Mutating a minibinder against urease subunit beta

The target is urease subunit beta from Corynebacterium, possibly a single domain of it: MSSGFNAYITQPGEIVMNEGRATVTVSVANTGDRAIQVGSHYHFFEANAALEFDREAAYGRHLAIPSGLAIRFEPGDTREVELVDFGGARVLYGFSNLVDGPLDDEEIREQAMRRLEDFLKNSNSEDNVAQQRITPHEE

The starting design is a 75-residue minibinder: DKDMRRVLKIADKVLKYAKKNPKDDIIVNFEQFRGLSKKMVRRIVEIFREIAKEVPEITLYLIIAGRLHKLRLKN

Here is the predicted structure of the unmutated complex.
């Protein structure tokens, strides 16, 4: 385990963050039977379907924690987290494939909301435990 | 390989987008792929390096197998 994992993002794509103005607080409940870990750079909107929270509020946002860190949600746990808008990098591909395009495109957002509906119904999430986000595990 | 076919499909989308928007920063997150061999990870990274070569102004962040790769020709 290495606390230097943040070094992978040593050349920032954006330098200035709008503190406080882009943050949203959401209450997150882990309704699954396994721990779920979400890293600092994960598009929170697409996080494991067993996590219940205001997904619309999470669109285009990631955890407001230091780069390279993660939050672990234990089974049955409920906690509040702060989310912040993705900065300069606002084109997302992969994750749970709910977006796959520019976050700010209205058609992409509408499609993402439709895909989210299926994603939550199926509960077939392949990232039940976000083992290797970009952060070494702290447990 | 199913995983490689999915990767190539996303890579094609990323390349097409990058050609039209060469100054946009892009994040590609492949944490959904589990159990990838070191050889497979290297092949995937190389695919996205080729995108960065074809679109030199792009900044592309690739997250795979617990590592972040900043792929940019000029740095």
């Amino acid at each position: 385990m290495s606390s230097g994992f943040n070094a992978y993002i040593t050349q920032p794509g954006e330098i200035v963050m709008n503190e406080g103005r882009a943050t949203v607080t959401v209450s997150v409940a882990n309704t699954g039977d396994r721990a779920i870990q979400v890293g600092s750079h994960y598009h929170f909107f697409e996080a494991n379907a067993a996590l219940e929270f205001d997904r619309e509020a999470a669109y285009g946002r990631h955890l407001a924690i230091p780069s390279g860190l993660a939050i672990r949600f234990e089974p049955g746990d409920t906690r509040e987290v702060e989310l912040v808008d993705f900065g300069g990098a606002r084109v997302l591909y992969g994750f749970s494939n709910l977006v796959d395009g520019p976050l700010d495109d209205e058609e992409i957002r509408e499609q993402a909301m439709r895909r989210l509906e299926d994603f939550l119904k199926n509960s077939n999430s392949e990232d039940n435990v976000a083992q290797q986000r970009i952060t070494p595990h702290e447990e | 390989d199913k995983d490689m076919r999915r990767v190539l499909k996303i890579a094609d989308k990323v390349l097409k987008y990058a050609k039209k928007n060469p100054k946009d920063d892009i994040i590609v997150n492949f944490e959904q792929f589990r159990g990838l061999s070191k050889k497979m990870v290297r092949r995937i990274v190389e695919i996205f390096r080729e995108i960065a070569k074809e679109v030199p102004e792009i900044t592309l962040y690739l997250i795979i197998a617990g590592r972040l790769h900043k792929l940019r020709l000029k740095n």

The site centres on a short target strand, Val91, Leu92 and Tyr93, and nearby loops bearing Phe86, Ala89, Phe95, Asn97 and Pro102. The binder's first strand runs alongside, with Ile27 and Asn29 making backbone hydrogen bonds to the target, while its first helix covers target Val91, Tyr93 and Pro102. All structures and binding outcomes here are computer predictions, not measurements. Each trial mutates the parent sequence, meaning the best design so far.

1. Problem: Assess whether the R5K+G35K variant is expected to gain or lose affinity. Solution: It is expected to lose affinity, so the starting design remains the parent sequence. Neither binder position, 5 in the first helix or 35 in a loop, has a steady target contact before or after. The contacts do not explain the loss, though replacing glycine may restrict the loop.

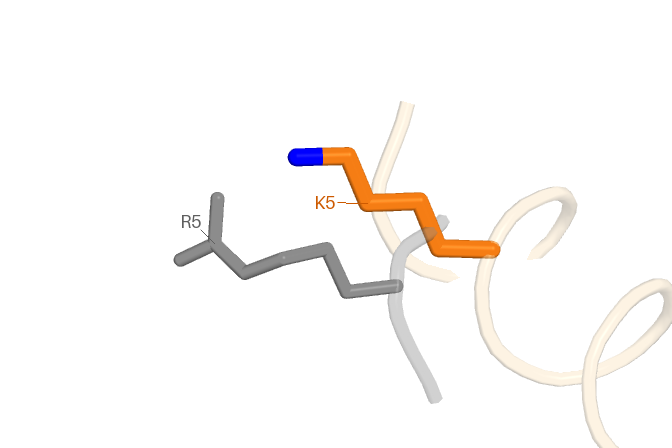
R5K, with no target residue near enough to draw; close-ups show old side chains in gray, new ones in orange and target residues in blue. Throughout, dashed lines are the polar contacts of just the one model drawn; the text goes by what most predictions agree on, which may be fewer bonds.

2. Problem: Would the binder bind better or worse after N29E+K70E? Solution: Far worse, by prediction. Binder Asn29 pairs with the backbone of target Tyr93 and Phe95, while binder Lys70, in the third strand, has no lasting contact. The variant cannot be placed reliably on the target, leaving the cause unclear.

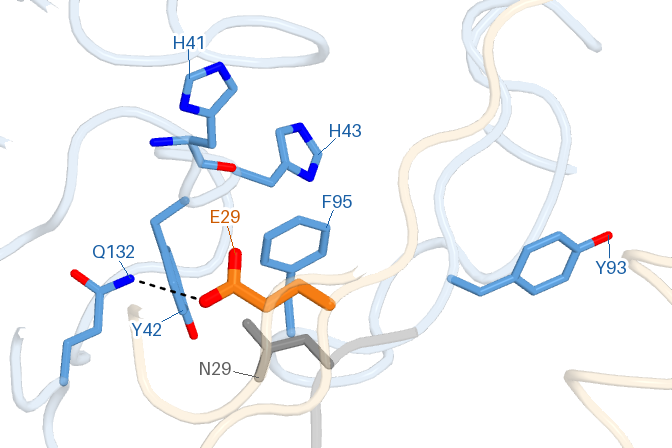
N29E, shown with target His41, Tyr42, Tyr93 and Phe95.

3. Problem: Say Y17R+I63D goes into the binder. Gain, loss, or no real change? Solution: A predicted loss. In the binder's first helix, arginine keeps tyrosine's contacts with target Val91 and Pro102. In its second strand, aspartate gives up isoleucine's hydrophobic contact with target Ile134, a plausible cost. The pose shifts, bringing binder Glu31 against target Tyr42 and taking binder Ile10 off target Tyr93.

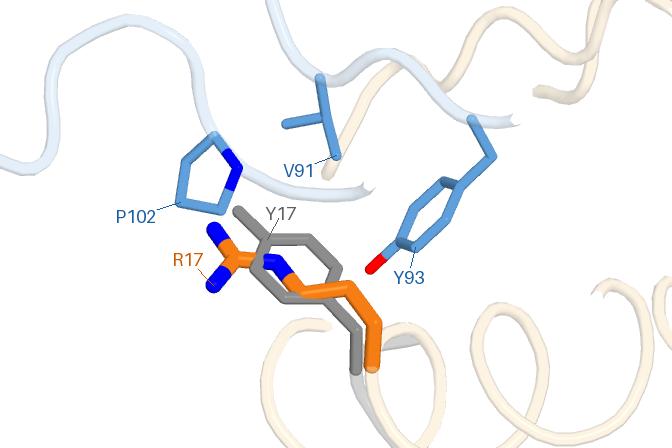
Y17R beside target Val91, Tyr93 and Pro102.

4. Problem: Is the N29E+L71Y variant a stronger or weaker binder than the parent sequence? Solution: Weaker, as modelled. Binder Glu29 preserves the backbone pairing and reaches target Tyr42, while position 71, in the binder's third strand, stays out of steady contact. The binder shifts, and its Asp24 and Asp25 rearrange around target Gly88 and Ala89. Neither mutation can be singled out.

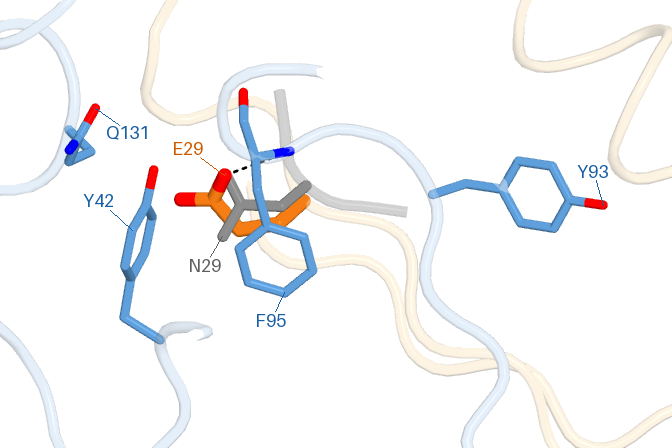
N29E among target Tyr42, Tyr93, Phe95 and Gln131.

5. Problem: Can you say whether the binder attaches better after N29E+G35K? Solution: It is predicted to attach far less well. Binder Glu29 again reaches target Tyr42, and binder Lys35 finds no steady partner. The pose moves, separating binder Ile10, Asp24 and Asp25 from target Tyr93, Val91 and Ala89, respectively. That lost packing may outweigh the added contact.

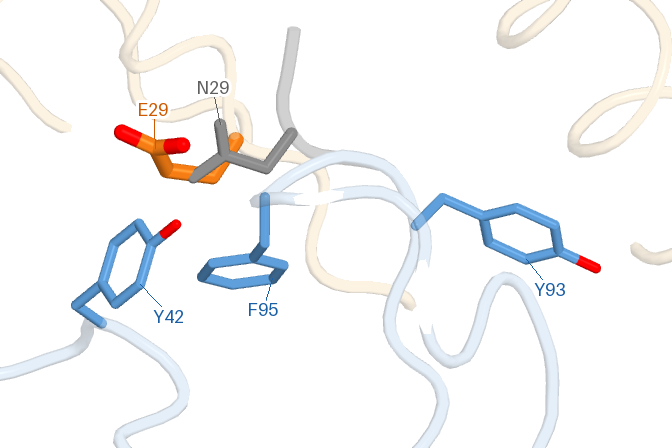
N29E with target Tyr42, Tyr93 and Phe95.

6. Problem: Assess whether Y17R+N29E is predicted to raise or lower affinity. Solution: It is predicted to lower it sharply. Binder Arg17 adds contact with target Tyr93, and binder Glu29 with target Tyr42. In the shifted pose, however, binder Gln32 loses its hydrogen bond to target Asn97 and binder Ile27 leaves target Ala89, which may contribute to the drop.

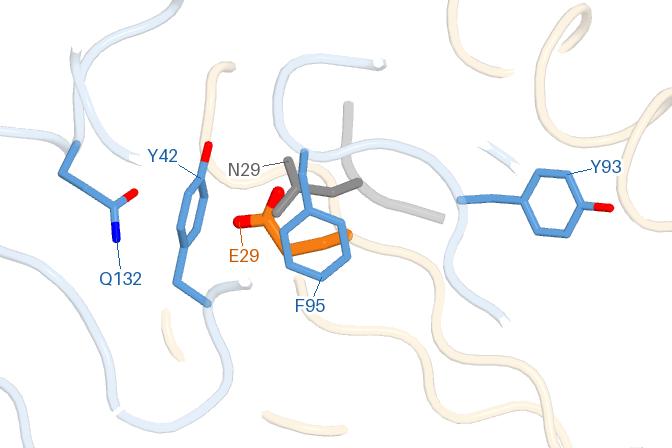
N29E near target Tyr42, Tyr93, Phe95 and Gln132.

7. Problem: Would binding be better or worse after Y17R+K70E? Solution: Better, by prediction, and this variant becomes the parent sequence. Binder Arg17 lies against target Val91 and Pro102 as tyrosine did, plausibly using its hydrocarbon stem; binder Glu70 has no steady contact. Binder Asp24 moves from target Val91 to Ala89, while binder Asp25 meets target Gly88 and hydrogen bonds to the Ala89 backbone. The same rearrangement accompanies a loss in trial 4, so the contacts do not explain the gain.

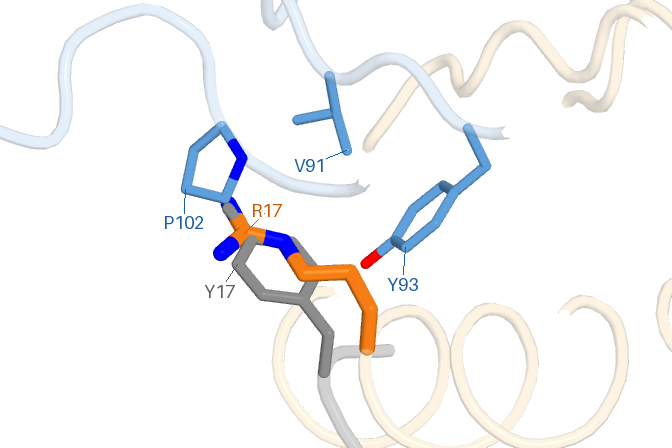
Y17R with target Val91, Tyr93 and Pro102.

8. Problem: Suppose the binder acquires I26S+I63V. Gain, loss, or no real change? Solution: A large predicted loss. Binder Ile26, in the first strand, rests against target Val91 and Tyr93, whereas binder Ile63 now only grazes target His41. No dependable pose emerges for the variant. Small, polar serine probably suits that hydrophobic surface poorly, though its effect is not isolated.

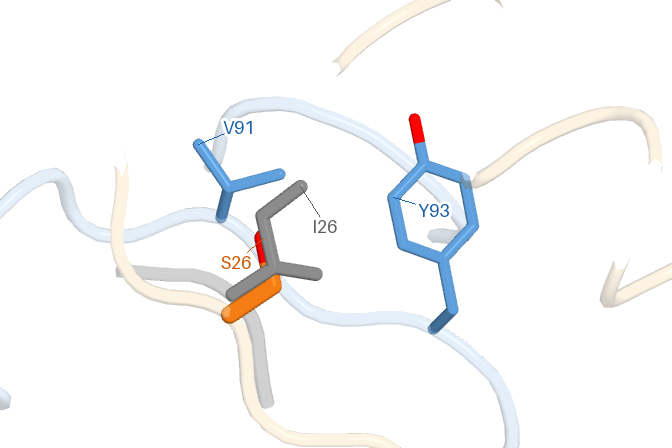
I26S with target Val91 and Tyr93, the variant overlaid on the parent's pose.

9. Problem: With Arg17 and Glu70 in the binder, is the N29E+L71Y variant stronger or weaker than the parent sequence? Solution: Much weaker, as computed. Binder Asn29 already contacts target Tyr42 here; glutamate adds a hydrogen bond to the target Phe95 backbone, and binder Tyr71 stays unengaged. Binder Lys13 gains a salt bridge to target Asp100, but the pose shifts and binder Ile10 leaves target Tyr93. The new polar contacts apparently do not compensate.

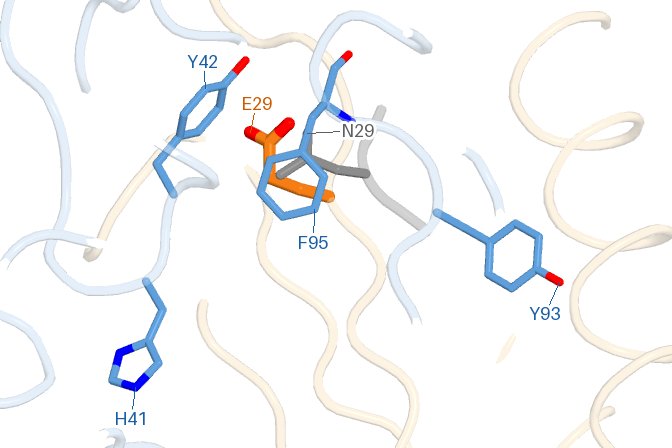
N29E beside target His41, Tyr42, Tyr93 and Phe95.

10. Problem: Does the binder attach better after N29E+I63D? Solution: No, it is expected to attach far less well. Binder Asn29 lies against target Tyr42 and Phe95, with binder Ile63 skimming target His41. Acidic side chains at both positions might repel each other, but without a trustworthy pose for the variant this is conjecture.

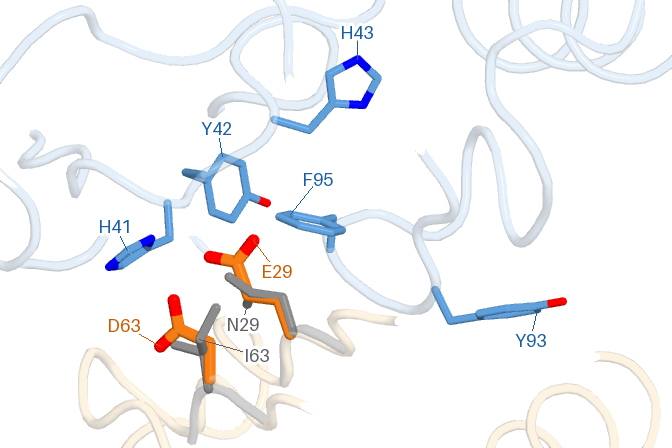
N29E+I63D overlaid on the parent's pose, with target His41, Tyr42, Tyr93 and Phe95.

11. Problem: Assess whether the N29E+F30V variant is expected to gain or lose affinity. Solution: It is expected to lose a great deal. Binder Glu29 adds a hydrogen bond to the target Phe95 backbone, and the shifted first helix picks up contacts, but binder Ile27 loses its packing against target Phe95. Binder loop position 30 has no steady contact either way, so the smaller valine might instead disturb the binder's own fold.

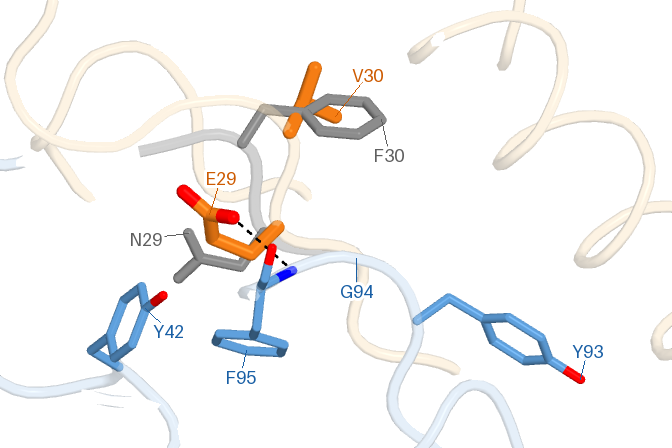
N29E+F30V with target Tyr42, Tyr93, Gly94 and Phe95, the parent overlaid on the new pose.

12. Problem: Would the present parent sequence bind better or worse after N29E+G35K? Solution: Far worse, according to the prediction. Binder Glu29 keeps asparagine's contacts and adds a hydrogen bond to the target Phe95 backbone, while binder Lys35 has no steady partner. The pose shifts, but the contacts offer no clear explanation.

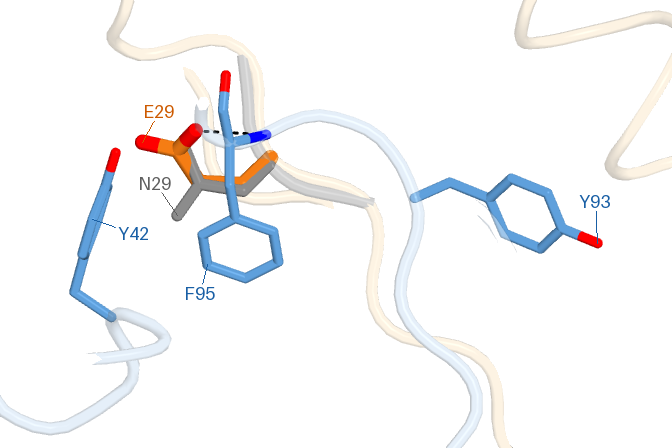
N29E with target Tyr42, Tyr93 and Phe95, the parent superimposed on the new pose.

13. Problem: Say N29E+E54Y goes into the binder. Gain, loss, or no real change? Solution: A predicted gain, and both mutations join the parent sequence. In a shifted pose, binder Glu29 retains asparagine's contacts while also lying against target His41 and hydrogen bonding to it. Binder Tyr61 meets that histidine too. Glutamate's longer reach and carboxylate suit a histidine partner, and this contact, unseen in earlier N29E variants, may explain the difference. Binder position 54, in the second helix, has no steady contact before or after, but tyrosine there could help indirectly.

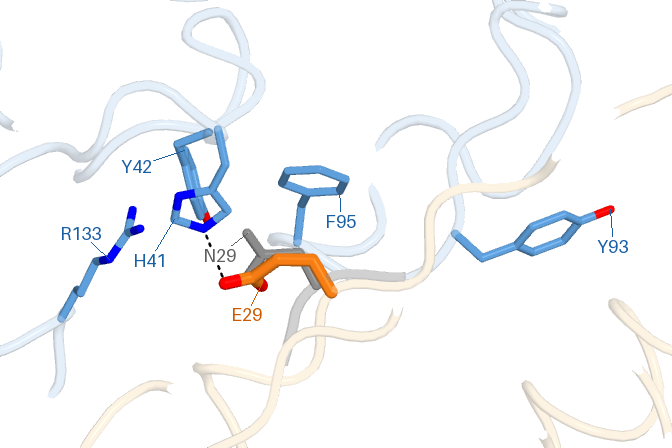
N29E among target His41, Tyr42, Tyr93, Phe95 and Arg133.

14. Problem: Is the V14F+R34M variant a stronger or weaker binder than the parent sequence? Solution: Much weaker, as modelled. Binder Val14, in the first helix, sits against target Tyr93, and binder loop residue Arg34 brushes target Gln131, Gln132 and Arg133. The variant has no reliable placement. Phenylalanine may crowd target Tyr93, although removing arginine's charge could also matter.

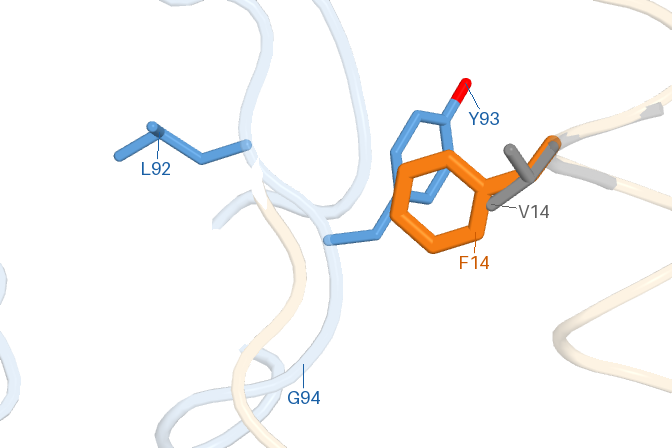
V14F overlaid on the parent's pose, beside target Leu92, Tyr93 and Gly94.

15. Problem: Can you say whether the binder attaches better after D24W+I27F? Solution: It is predicted to attach far less well. Binder loop residue Asp24 contacts target Ala89, and binder Ile27 nestles among target Phe86, Leu92 and Phe95. The variant's pose is uncertain. Both replacements add bulk, and a rigid ring at binder position 27 may fit poorly despite being hydrophobic.

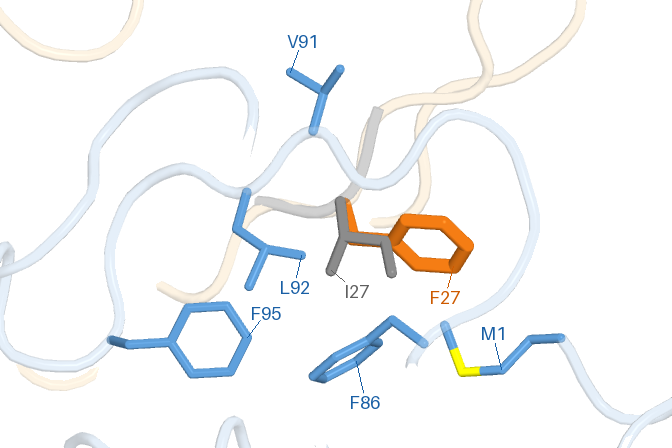
I27F overlaid on the parent's pose, with target Phe86, Val91, Leu92 and Phe95.

16. Problem: Assess whether V14A+Y61H is predicted to raise or lower affinity. Solution: It is predicted to lower it greatly. The pose shifts, and binder Ala14 scarcely reaches target Tyr93, which valine packed against. Binder His61, in the second strand, keeps tyrosine's contact with target His41. Reduced hydrophobic packing is a plausible cause, though the histidine may share responsibility.

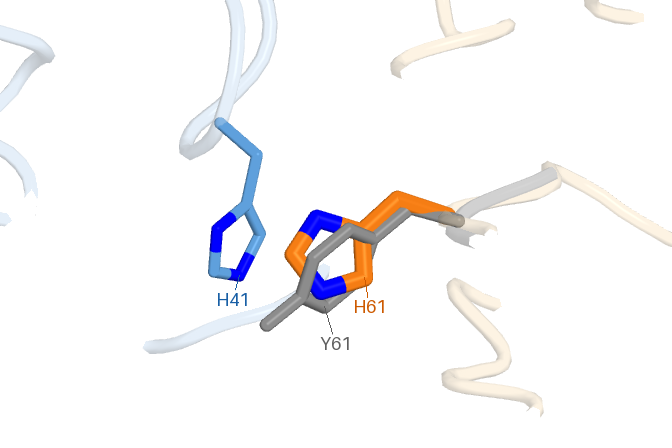
Y61H beside target His41, the parent overlaid on the new pose.

17. Problem: Would the binder bind better or worse after R6S+E31D? Solution: Far worse, by prediction. In the binder's first helix, Ser6 loses arginine's faint contact with target Asn97. Binder loop residue Asp31 settles against target Tyr42, where glutamate only grazed it and target His41. The pose shifts and binder Tyr61 leaves target His41, which may account for part of the loss.

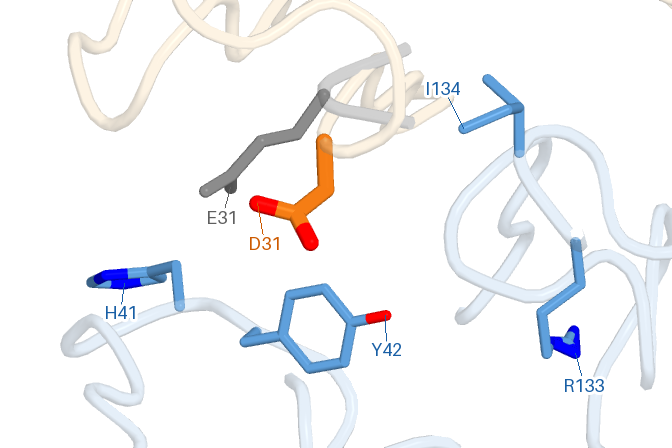
E31D near target His41, Tyr42, Arg133 and Ile134.

18. Problem: Suppose the binder acquires D24W+V28I. Gain, loss, or no real change? Solution: A large predicted loss. Binder Trp24 lies against target Val91 and Pro102, whereas aspartate met target Ala89. Position 28, in the binder's first strand, only skims target Tyr93 with either side chain. The pose shifts, perhaps because tryptophan intrudes on the patch that binder Arg17 covers.

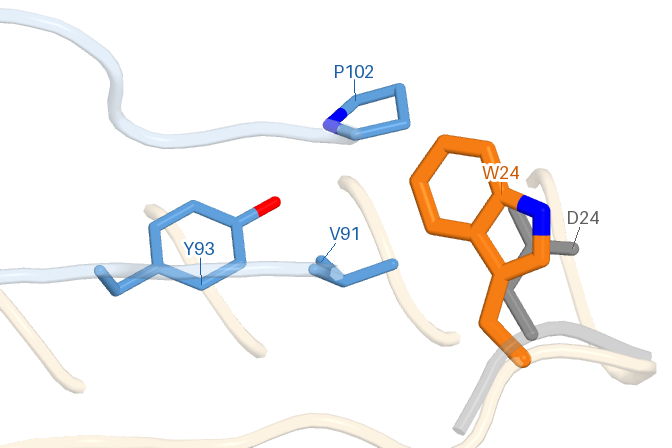
D24W with target Val91, Tyr93 and Pro102, the parent overlaid on the new pose.

19. Problem: Is the I27M+E29S variant a stronger or weaker binder than the parent sequence? Solution: Weaker, as computed. Binder Met27 keeps isoleucine's contacts. Binder Ser29 retains the backbone pairing but no longer reaches target His41 or Tyr42. Binder Glu31 and Gln32 gain contacts with target Tyr42 and Gln131, respectively, while binder Asp25 loses its hydrogen bond to target Ala89. Serine's short reach may explain the loss, though methionine's flexibility could contribute.

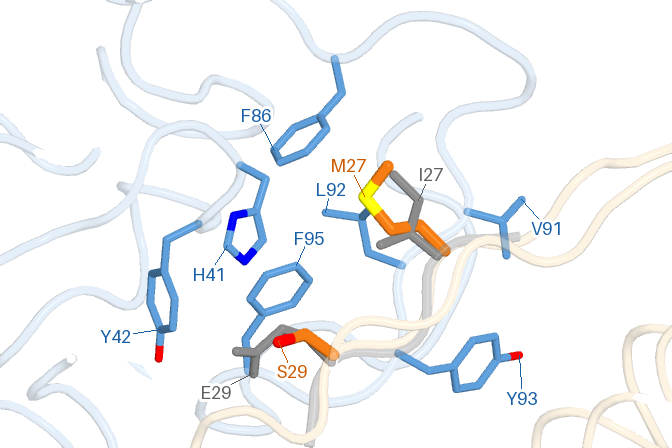
I27M+E29S with target His41, Tyr42, Phe86, Leu92 and Phe95.

The best design overall comes from trial 13, carries Y17R+N29E+E54Y+K70E, and is predicted to bind far better than the starting design: DKDMRRVLKIADKVLKRAKKNPKDDIIVEFEQFRGLSKKMVRRIVEIFREIAKYVPEITLYLIIAGRLHELRLKN

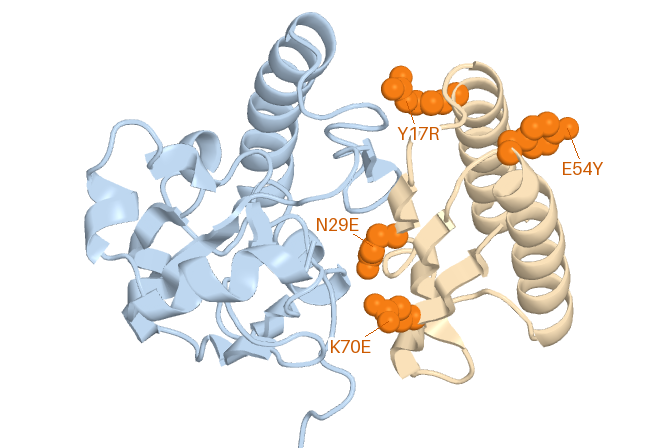
The final complex, with the target in pale blue, the binder in pale orange and side chains that differ from the start as orange spheres.

Against this target, the predictions favor a binder strand that pairs, through positions 27 and 29, with the backbone of target Val91, Tyr93 and Phe95. Medium-sized hydrophobic side chains support it: binder Ile26 against target Val91 and Tyr93, binder Ile27 among target Phe86, Leu92 and Phe95, and binder Ile10 and Val14 over target Tyr93. A long side chain, binder Arg17, covers target Val91, Tyr93 and Pro102.

At the edges, the predictions favor polar partners: binder Asp25 for the target Ala89 backbone, and binder Gln32 for target Asn97 and the Phe95 backbone. Glutamate at binder position 29 accompanies a gain only alongside E54Y, when it and binder Tyr61 engage target His41.

Because mutations come in pairs, the things to avoid are inferences. The predictions disfavor variants with a much larger or smaller residue at binder position 14, tryptophan at 24, serine at 26, phenylalanine at 27, lysine at 35 or aspartate at 63. They also disfavor gaining peripheral contacts at the expense of packing around target Tyr93 and Phe95.